# Designing a minibinder against an ArsR family transcriptional regulator

The target is an ArsR family transcriptional regulator from Halobacteriales.

Target sequence: MADSEPGTEAWRKHASAFDRVQAVSQSLSTPRSASWIAAEASVSERTAREHLNRLVKMTVLLEFNNKGTKAYAADPIYQRFQVVRELLDEHDSDGLLDLKENLYAQIEAWQKEYEVNSPEGLREHATRIDNTERTTEIRRTAAEWDITEYRLDVVEDVIDNYVTYM

Starting binder sequence: MTKRELYEEGKRKAKEAIDEGNDELAFEILREVLRLAPQIPGLDKRKFYPFIYQAYRVLFSRQ

The predicted pose of the binder on its target:
């Protein structure tokens, strides 16, 4: 509700229209229309459409068509490479091996705790529980597990192809 | 040509476009490569991701 706070005003004042559209569209957890993005980025819908089309052509965003209405979200491939860059900025090769071991250990801990092999198995486990508070917690854990497996996949890729990614 | 053959040809053409400095063509070809990839059964992701990353690294450094 406080979209006029001092930090928001500074962002609108100092970030270009293009930068604001890119930041909003890349932060999306679900695809959103150009009009929604325009409102969030404090630009006209025409300006948002121009920038969104450019970002789609550059493969930064994906475009979806839902019954004639276009929506936009971050391209998972582009997002993956942002994660690769972050990993290389924060870790050397030994650090990546340590991270890999920690991610495996966390997955193993979840497998032991819930006696399931996967986030999907954990979600199926949650369907048998009649406590809303507990199923919410388990579904949150399943989401954390999904993120952990994704990060592990990226870490393994970077380790396997370290010279290429450097 | 099969989808796999189109995908492999696309990778070669994208690399050529990048090497020639034709970034607009390179992005266009890469978009097609990205569209084809999920349609290829058994695609070797350990070759796919490093290739796409290297292409993006060069193209984005020139934007």
């Amino acid at each position: 509700m406080a979209d006029s706070e001092p930090g928001t005003e500074a962002w609108r004042k100092h970030a270009s229209a293009f930068d604001r559209v890119q930041a909003v569209s890349q932060s999306l957890s679900t695809p959103r229309s150009a009009s929604w993005i325009a409102a969030e980025a404090s630009v006209s819908e025409r300006t948002a459409r121009e920038h969104l089309n450019r970002l789609v052509k550059m493969t930064v965003l994906l475009e979806f068509n839902n019954k004639g209405t276009k929506a936009y979200a971050a391209d998972p491939i582009y997002q993956r490479f942002q994660v690769v860059r972050e990993l290389l900025d924060e870790h050397d090769s030994d650090g990546l091996l340590d991270l890999k071991e920690n991610l495996y250990a966390q997955i193993e801990a979840w497998q032991k705790e819930y006696e399931v092999n996967s986030p999907e198995g954990l979600r199926e486990h949650a369907t048998r529980i009649d406590n809303t508070e507990r199923t919410t917690e388990i579904r949150r854990t399943a989401a954390e597990w999904d993120i952990t497996e994704y990060r592990l996949d990226v870490v393994e890729d970077v380790i396997d192809n370290y010279v290429t990614y450097m | 040509m099969t989808k796999r053959e189109l995908y492999e040809e696309g990778k070669r053409k994208a690399k050529e476009a990048i090497d020639e400095g034709n970034d607009e063509l390179a992005f266009e070809i890469l978009r097609e490569v990205l569209r084809l990839a999920p349609q290829i059964p058994g695609l070797d992701k350990r070759k796919f991701y490093p290739f796409i990353y290297q292409a993006y690294r060069v193209l984005f450094s020139r934007q």

Every structure and outcome here is a computed prediction about the interface, not a laboratory measurement.

## R57F

Q: What happens when phenylalanine replaces Arg57 in the binder's third helix?

A: Binding is predicted to weaken greatly. Arg57 donates a hydrogen bond to the backbone of target Met166, which phenylalanine cannot do. That loss may be why the variant cannot be placed reliably on the target. The starting sequence remains the working design.

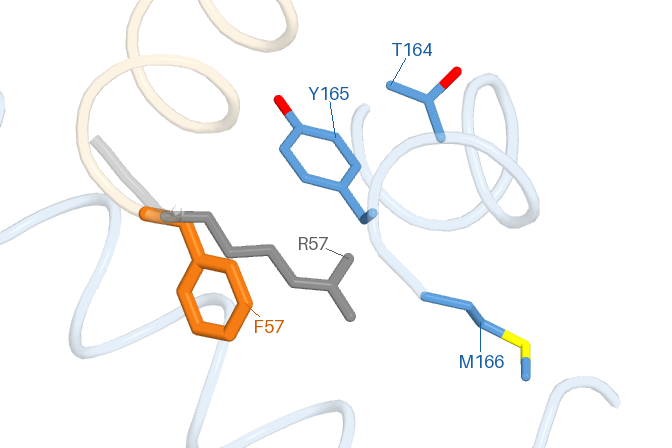
R57F near target Thr164, Tyr165 and Met166, with the old side chain in gray, the new one in orange and target residues in blue. The close-ups each come from a single predicted structure, whose polar contacts are dashed; the text goes by what most predictions agree on, which may be fewer bonds.

## P50K

Q: How does the binder fare with lysine in place of Pro50, also in helix 3?

A: This replacement is predicted to strengthen binding greatly. Lys50 keeps proline's contacts with target Asn161, Thr164 and Tyr165 and adds a hydrogen bond to Asn161. Binder Phe48 and Ile52 now rest against target Ile77. Binder Arg46 trades a salt bridge with target Asp153 for one with Asp157, loses a backbone hydrogen bond to target Asn161, and no longer sits close to the like charge of target Arg80.

The gain may come from this wider settling of the helix as much as from the new bond. P50K enters the working design.

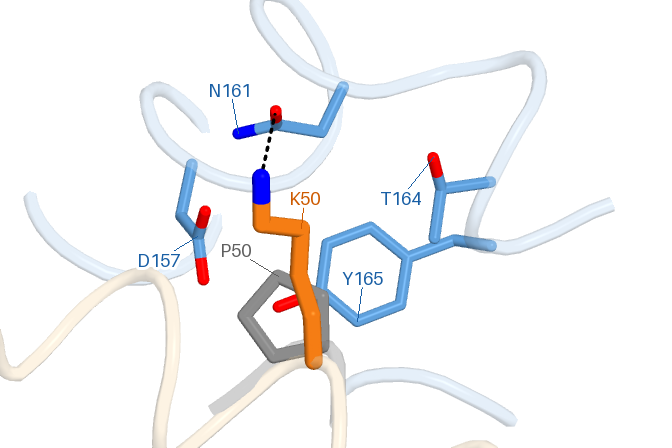
P50K beside target Asp157, Asn161, Thr164 and Tyr165.

## F27W, R31H, L34Q and F60M

Q: What follows from combining F27W, R31H and L34Q in binder helix 2 with F60M in helix 3?

A: Predicted binding weakens sharply, and no dependable arrangement emerges. In the working design, all four binder residues touch the target stretch from Lys57 to Val60, with Leu34 also reaching target Ile77 and Phe60 reaching target Tyr78. Changing their size and polarity together probably spoils that fit, though no single replacement can be blamed.

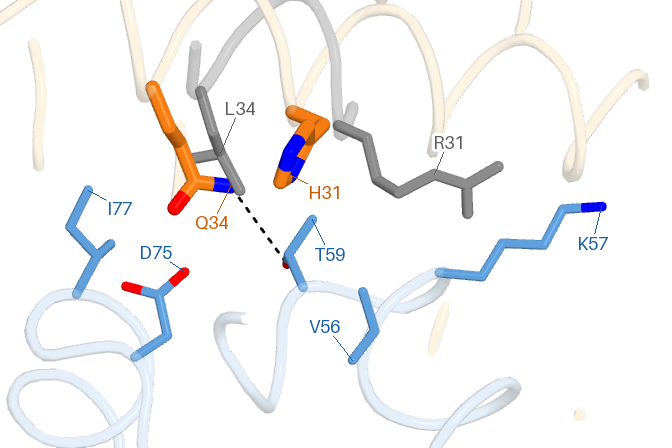
R31H and L34Q with target Lys57, Thr59, Asp75 and Ile77.

## R31K

Q: Lysine keeps the positive charge of binder Arg31 in helix 2. What does this replacement do?

A: It is predicted to weaken binding substantially. Arg31 lies against target Lys57 and Thr59 and hydrogen-bonds to the Lys57 backbone, whereas Lys31 only grazes Thr59. The binder shifts, and its Tyr53 loses a hydrogen bond to the backbone of target Tyr165. With these neighbours, charge alone seems insufficient to hold helix 2 in place, and the working design keeps Arg31.

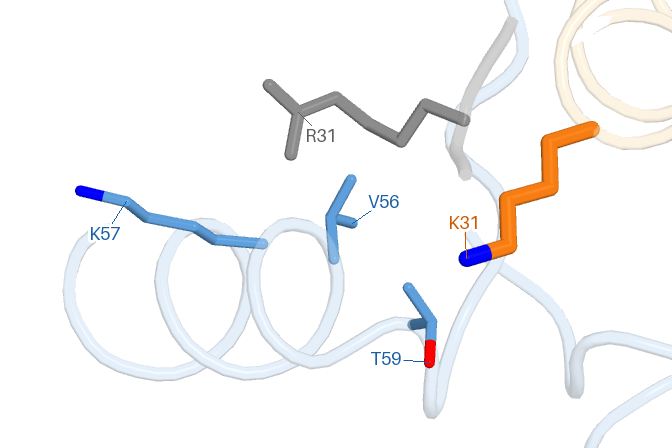
R31K next to target Val56, Lys57 and Thr59.

## L34D

Q: What is the effect of aspartate in place of Leu34 in binder helix 2?

A: The variant is predicted to bind far more weakly, and its position on the target is uncertain. Leu34 contacts target Thr59 and Ile77. A short, charged aspartate offers little to the nonpolar Ile77 and may also be repelled by nearby target Asp75.

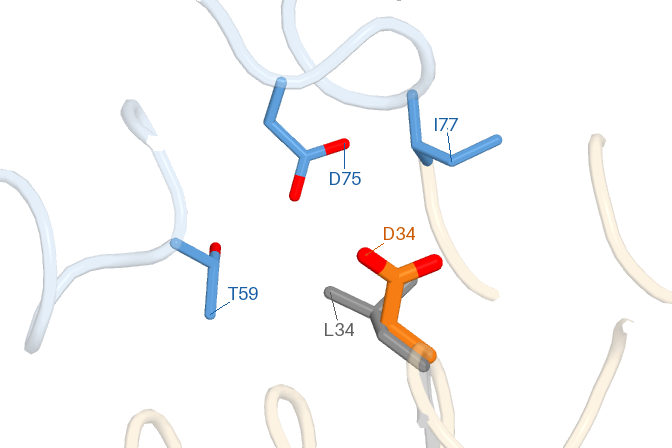
L34D among target Thr59, Asp75 and Ile77.

## F48I, K50E, R57M and F60Y

Q: How does the binder respond to F48I, K50E, R57M and F60Y, all in helix 3?

A: Together they are predicted to weaken binding severely, leaving no trustworthy model of the complex. F48I removes the ring that meets target Ile77, and K50E reverses the charge beside target Asn161. R57M removes the group that bonds to the backbone of target Met166, while F60Y adds a hydroxyl at a largely nonpolar contact. Any of these could contribute.

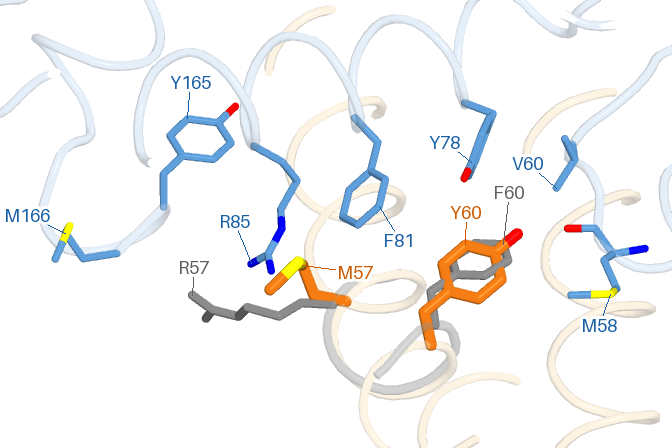
F60Y and R57M with target Met58, Val60, Tyr78 and Met166.

## K50W

Q: What if tryptophan takes the place of Lys50 in binder helix 3?

A: A large weakening of binding is predicted. Lys50 fits against target Asn161, Thr164 and Tyr165, but with tryptophan the binder finds no clear seat. The rigid double ring may be too bulky for this site, so Lys50 stays in the working design.

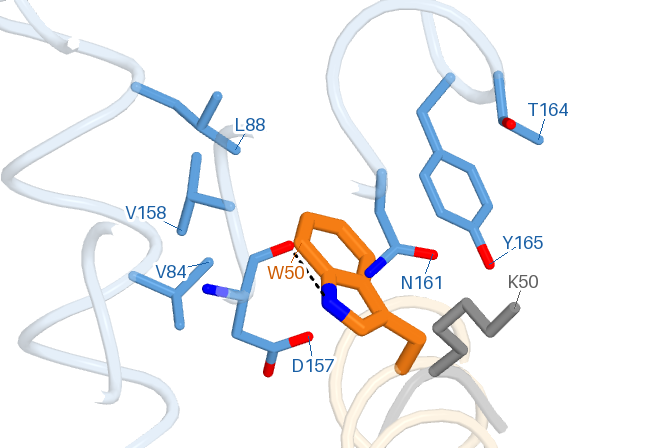
K50W with target Val84, Leu88, Asn161, Thr164 and Tyr165.

## F27M, Y49W, Y53T and F60M

Q: What comes of F27M in binder helix 2 together with Y49W, Y53T and F60M in helix 3?

A: Modelled binding is much weaker, and the new contacts cannot be read with confidence. Binder Tyr53 normally spreads across target Phe81, Val84, Arg85 and Tyr165, a surface that threonine is probably too small to cover. The variant also removes both rings beside target Met58 and enlarges the one beside target Arg80, so the loss cannot be assigned to Y53T alone.

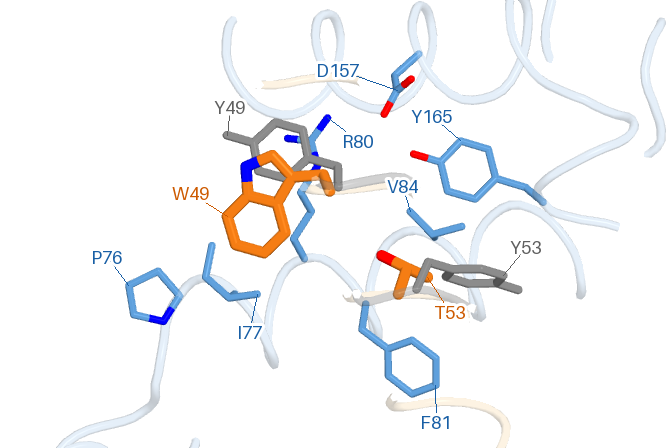
Y53T and Y49W near target Arg80, Phe81, Val84 and Tyr165.

## F27V

Q: Valine, like phenylalanine, is hydrophobic. How does it perform at position 27 in binder helix 2?

A: F27V is predicted to weaken binding greatly. Binder Phe27 leans on target Met58, and the variant has no well-defined placement. Valine is short, branches close to the backbone and is less favorable in helices, so it may fail to reach the methionine or may unsettle the helix.

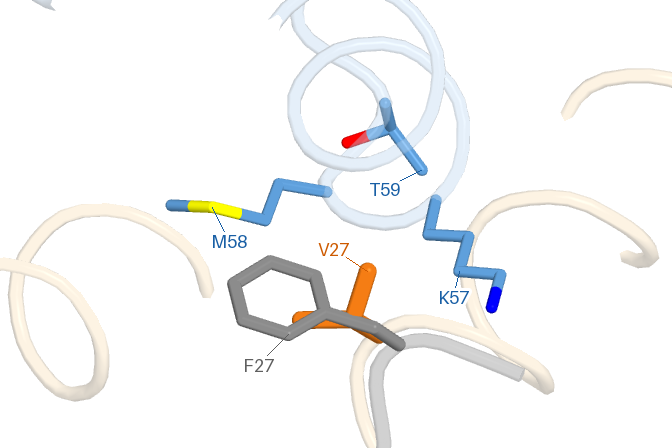
F27V beside target Lys57, Met58 and Thr59.

## Y49S

Q: What does serine do in place of Tyr49 in binder helix 3?

A: Predicted binding falls steeply. Tyr49 lies against target Arg80, and aromatic rings make good partners for arginine's flat, charged end. Serine keeps a hydroxyl but lacks that broad surface, which could explain why no convincing complex is found.

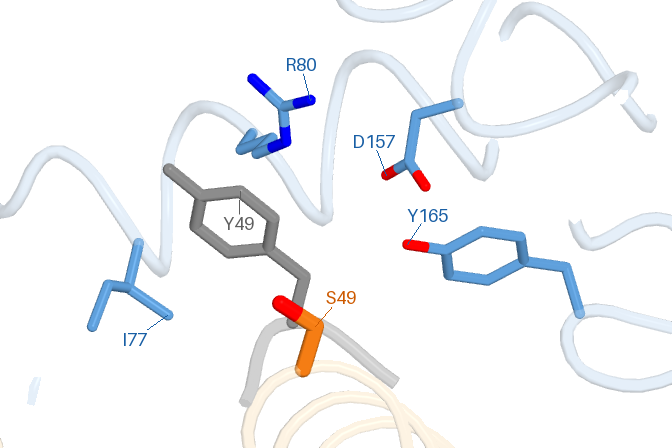
Y49S with target Ile77, Arg80, Asp157 and Tyr165.

## F27E, R46I, F60R and Q63R

Q: What happens with F27E in binder helix 2, R46I and F60R in helix 3, and Q63R at the end of the chain?

A: The set is predicted to weaken binding drastically, with the binder's position left unresolved. Three replacements put charges where the binder touches the nonpolar target Met58. R46I also removes the charge that forms salt bridges with target Asp157 and Asp160. Both kinds of change look unfavorable, but their effects cannot be separated.

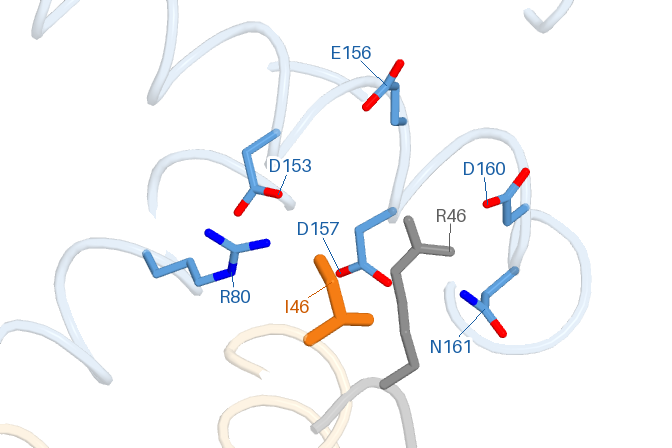
R46I near target Arg80, Asp153, Asp157 and Asp160.

## Q63Y

Q: What results when tyrosine replaces Gln63, the loop residue that ends the binder?

A: Binding is expected to be far weaker. Gln63 touches target Met58, and the tyrosine variant yields no reliable arrangement. An aromatic ring would often suit a methionine, so the contacts do not explain this result.

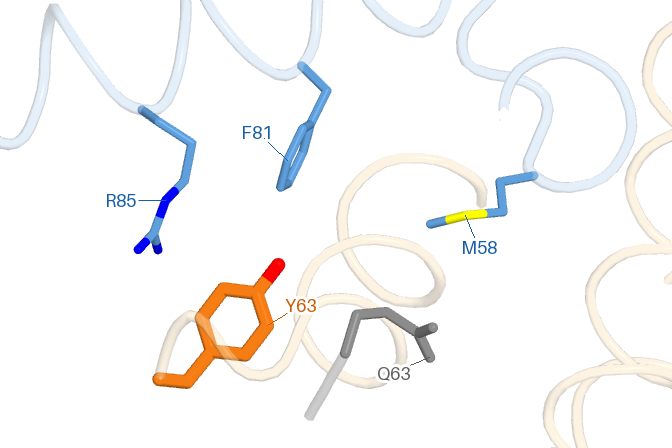
Q63Y with target Met58, Phe81 and Arg85.

## R46E, Y49F, Y53R and Y56H

Q: How do R46E, Y49F, Y53R and Y56H act together along binder helix 3?

A: They are predicted to weaken binding by a wide margin, and where the binder sits becomes unclear. Glu46 would face the like charges of target Asp157 and Asp160, and Arg53 would bring a positive charge toward target Arg85. His56 may not reproduce Tyr56's hydrogen bond to target Thr59 or its packing against target Ile77, Tyr78 and Phe81. Y49F removes only a hydroxyl, but its individual effect is unknown.

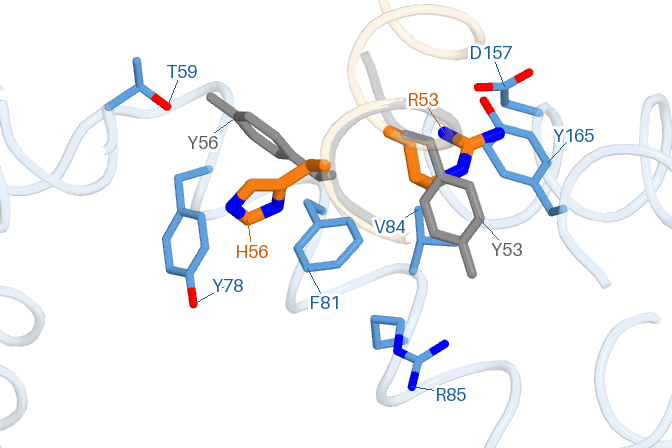
Y56H and Y53R among target Thr59, Tyr78, Phe81, Arg85 and Tyr165.

## F27L

Q: Leucine is longer than valine and well suited to helices. What does it do in place of binder Phe27?

A: Much weaker binding is predicted, with no settled position on the target. Since neither valine nor leucine substitutes for Phe27, hydrophobicity alone appears insufficient. The contact with target Met58 may depend on the shape of the phenyl ring or its attraction to sulfur. The working design still carries only P50K.

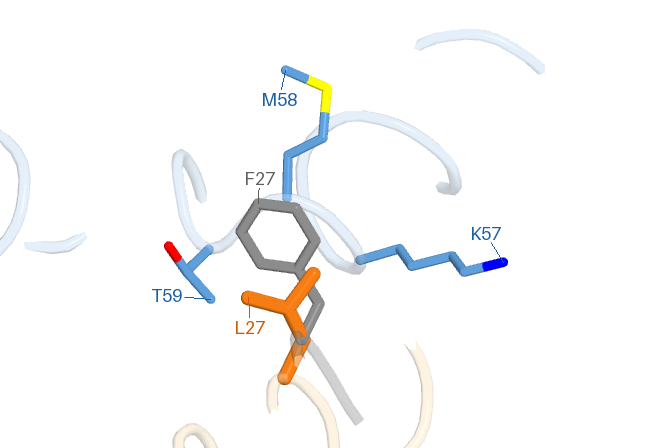
F27L next to target Lys57, Met58 and Thr59.

## R31K, L34K, K50I and V58I

Q: What is the outcome of R31K and L34K in binder helix 2 combined with K50I and V58I in helix 3?

A: This variant is predicted to strengthen binding. Binder Lys34 keeps leucine's contact with target Ile77 and adds a salt bridge to target Asp75 and a hydrogen bond to the backbone of target Thr59. Binder Lys31 rests on Thr59 but gives up arginine's contacts with target Lys57. Binder Ile50 loses the hydrogen bond to target Asn161 while still packing against Asn161, Thr164 and Tyr165. Binder position 58 makes no lasting target contact before or after.

Elsewhere, binder Gln54 and Tyr56 gain hydrogen bonds to the backbones of target Thr164 and Thr59, respectively. Binder Tyr53 reaches target Leu88 but loses its bond to the backbone of target Tyr165.

R31K alone is strongly unfavorable in the predictions, so its effect evidently depends on the other replacements. Lys34 may give helix 2 an alternative anchor, although no variant isolates it. All four enter the working design.

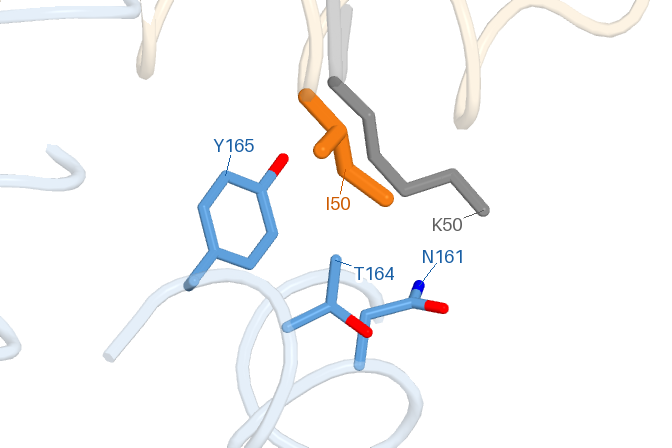
K50I beside target Asn161, Thr164 and Tyr165.

## E24D, Y49D, F60L and Q63I

Q: What follows from E24D in binder helix 2, Y49D and F60L in helix 3, and Q63I at the end of the chain?

A: The combination is predicted to weaken binding greatly. Binder Glu24 forms a salt bridge with target Lys57, which the shorter Asp24 loses. Binder Asp49 gains a salt bridge with target Arg80 but sits close to the like charge of target Asp157. Binder Leu60 keeps target Tyr78 and picks up Phe81, yet loses Met58 and Val60. Binder Ile63 still touches target Met58, and binder Lys34 gains a hydrogen bond to target Thr59.

The lost contacts and added repulsion appear to outweigh the gains, and none of these replacements is kept.

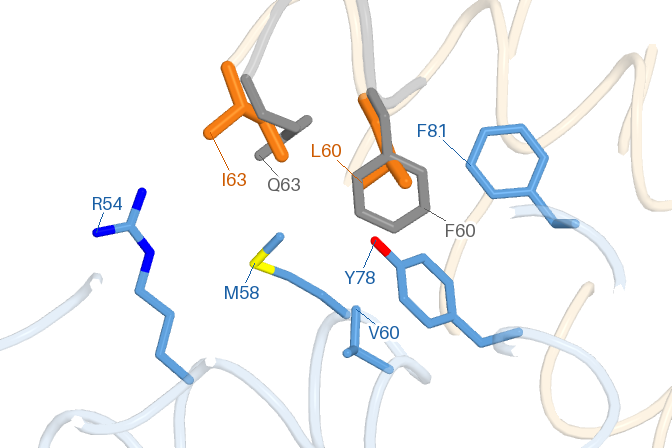
F60L and Q63I with target Met58, Val60, Tyr78 and Phe81.

## The resulting design

The best design overall carries R31K, L34K, P50I and V58I relative to the start, and is predicted to bind far more strongly than the starting binder.

Final binder sequence: MTKRELYEEGKRKAKEAIDEGNDELAFEILKEVKRLAPQIPGLDKRKFYIFIYQAYRILFSRQ

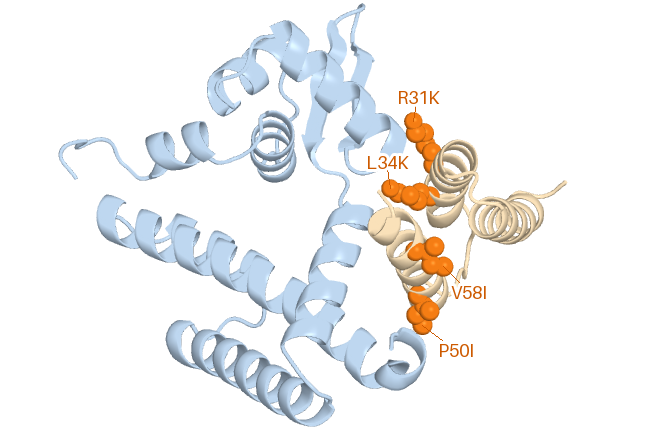
The whole final complex, with the target in pale blue, the binder in pale orange and the side chains that differ from the start as orange spheres.

## What this target wants from a binder

The predictions favor an aromatic core. Binder Phe27 and Phe60 meet target Met58, binder Tyr49 lies against target Arg80, and binder Tyr53 and Tyr56 cover the target helix around Phe81. Single replacements support the rings at positions 27 and 49, while the case for the others rests on contacts and combined changes.

Around that core, the predictions favor long side chains of complementary charge: binder Glu24 for target Lys57, binder Lys34 for target Asp75, and binder Arg46 for target Asp157 and Asp160. Binder position 50 suits a medium-sized side chain, either lysine or, in the final combination, isoleucine. Binder Gln54 supplies a hydrogen bond to the target backbone, and the binder's Arg57 and Gln63 are best retained.

The changes predicted to weaken binding, and so to avoid, include smaller aliphatic residues at binder position 27, aspartate at 34, serine at 49, tryptophan at 50, phenylalanine at 57 and tyrosine at 63. Even the conservative R31K is tolerated only alongside other replacements, so each position is best judged together with its neighbours.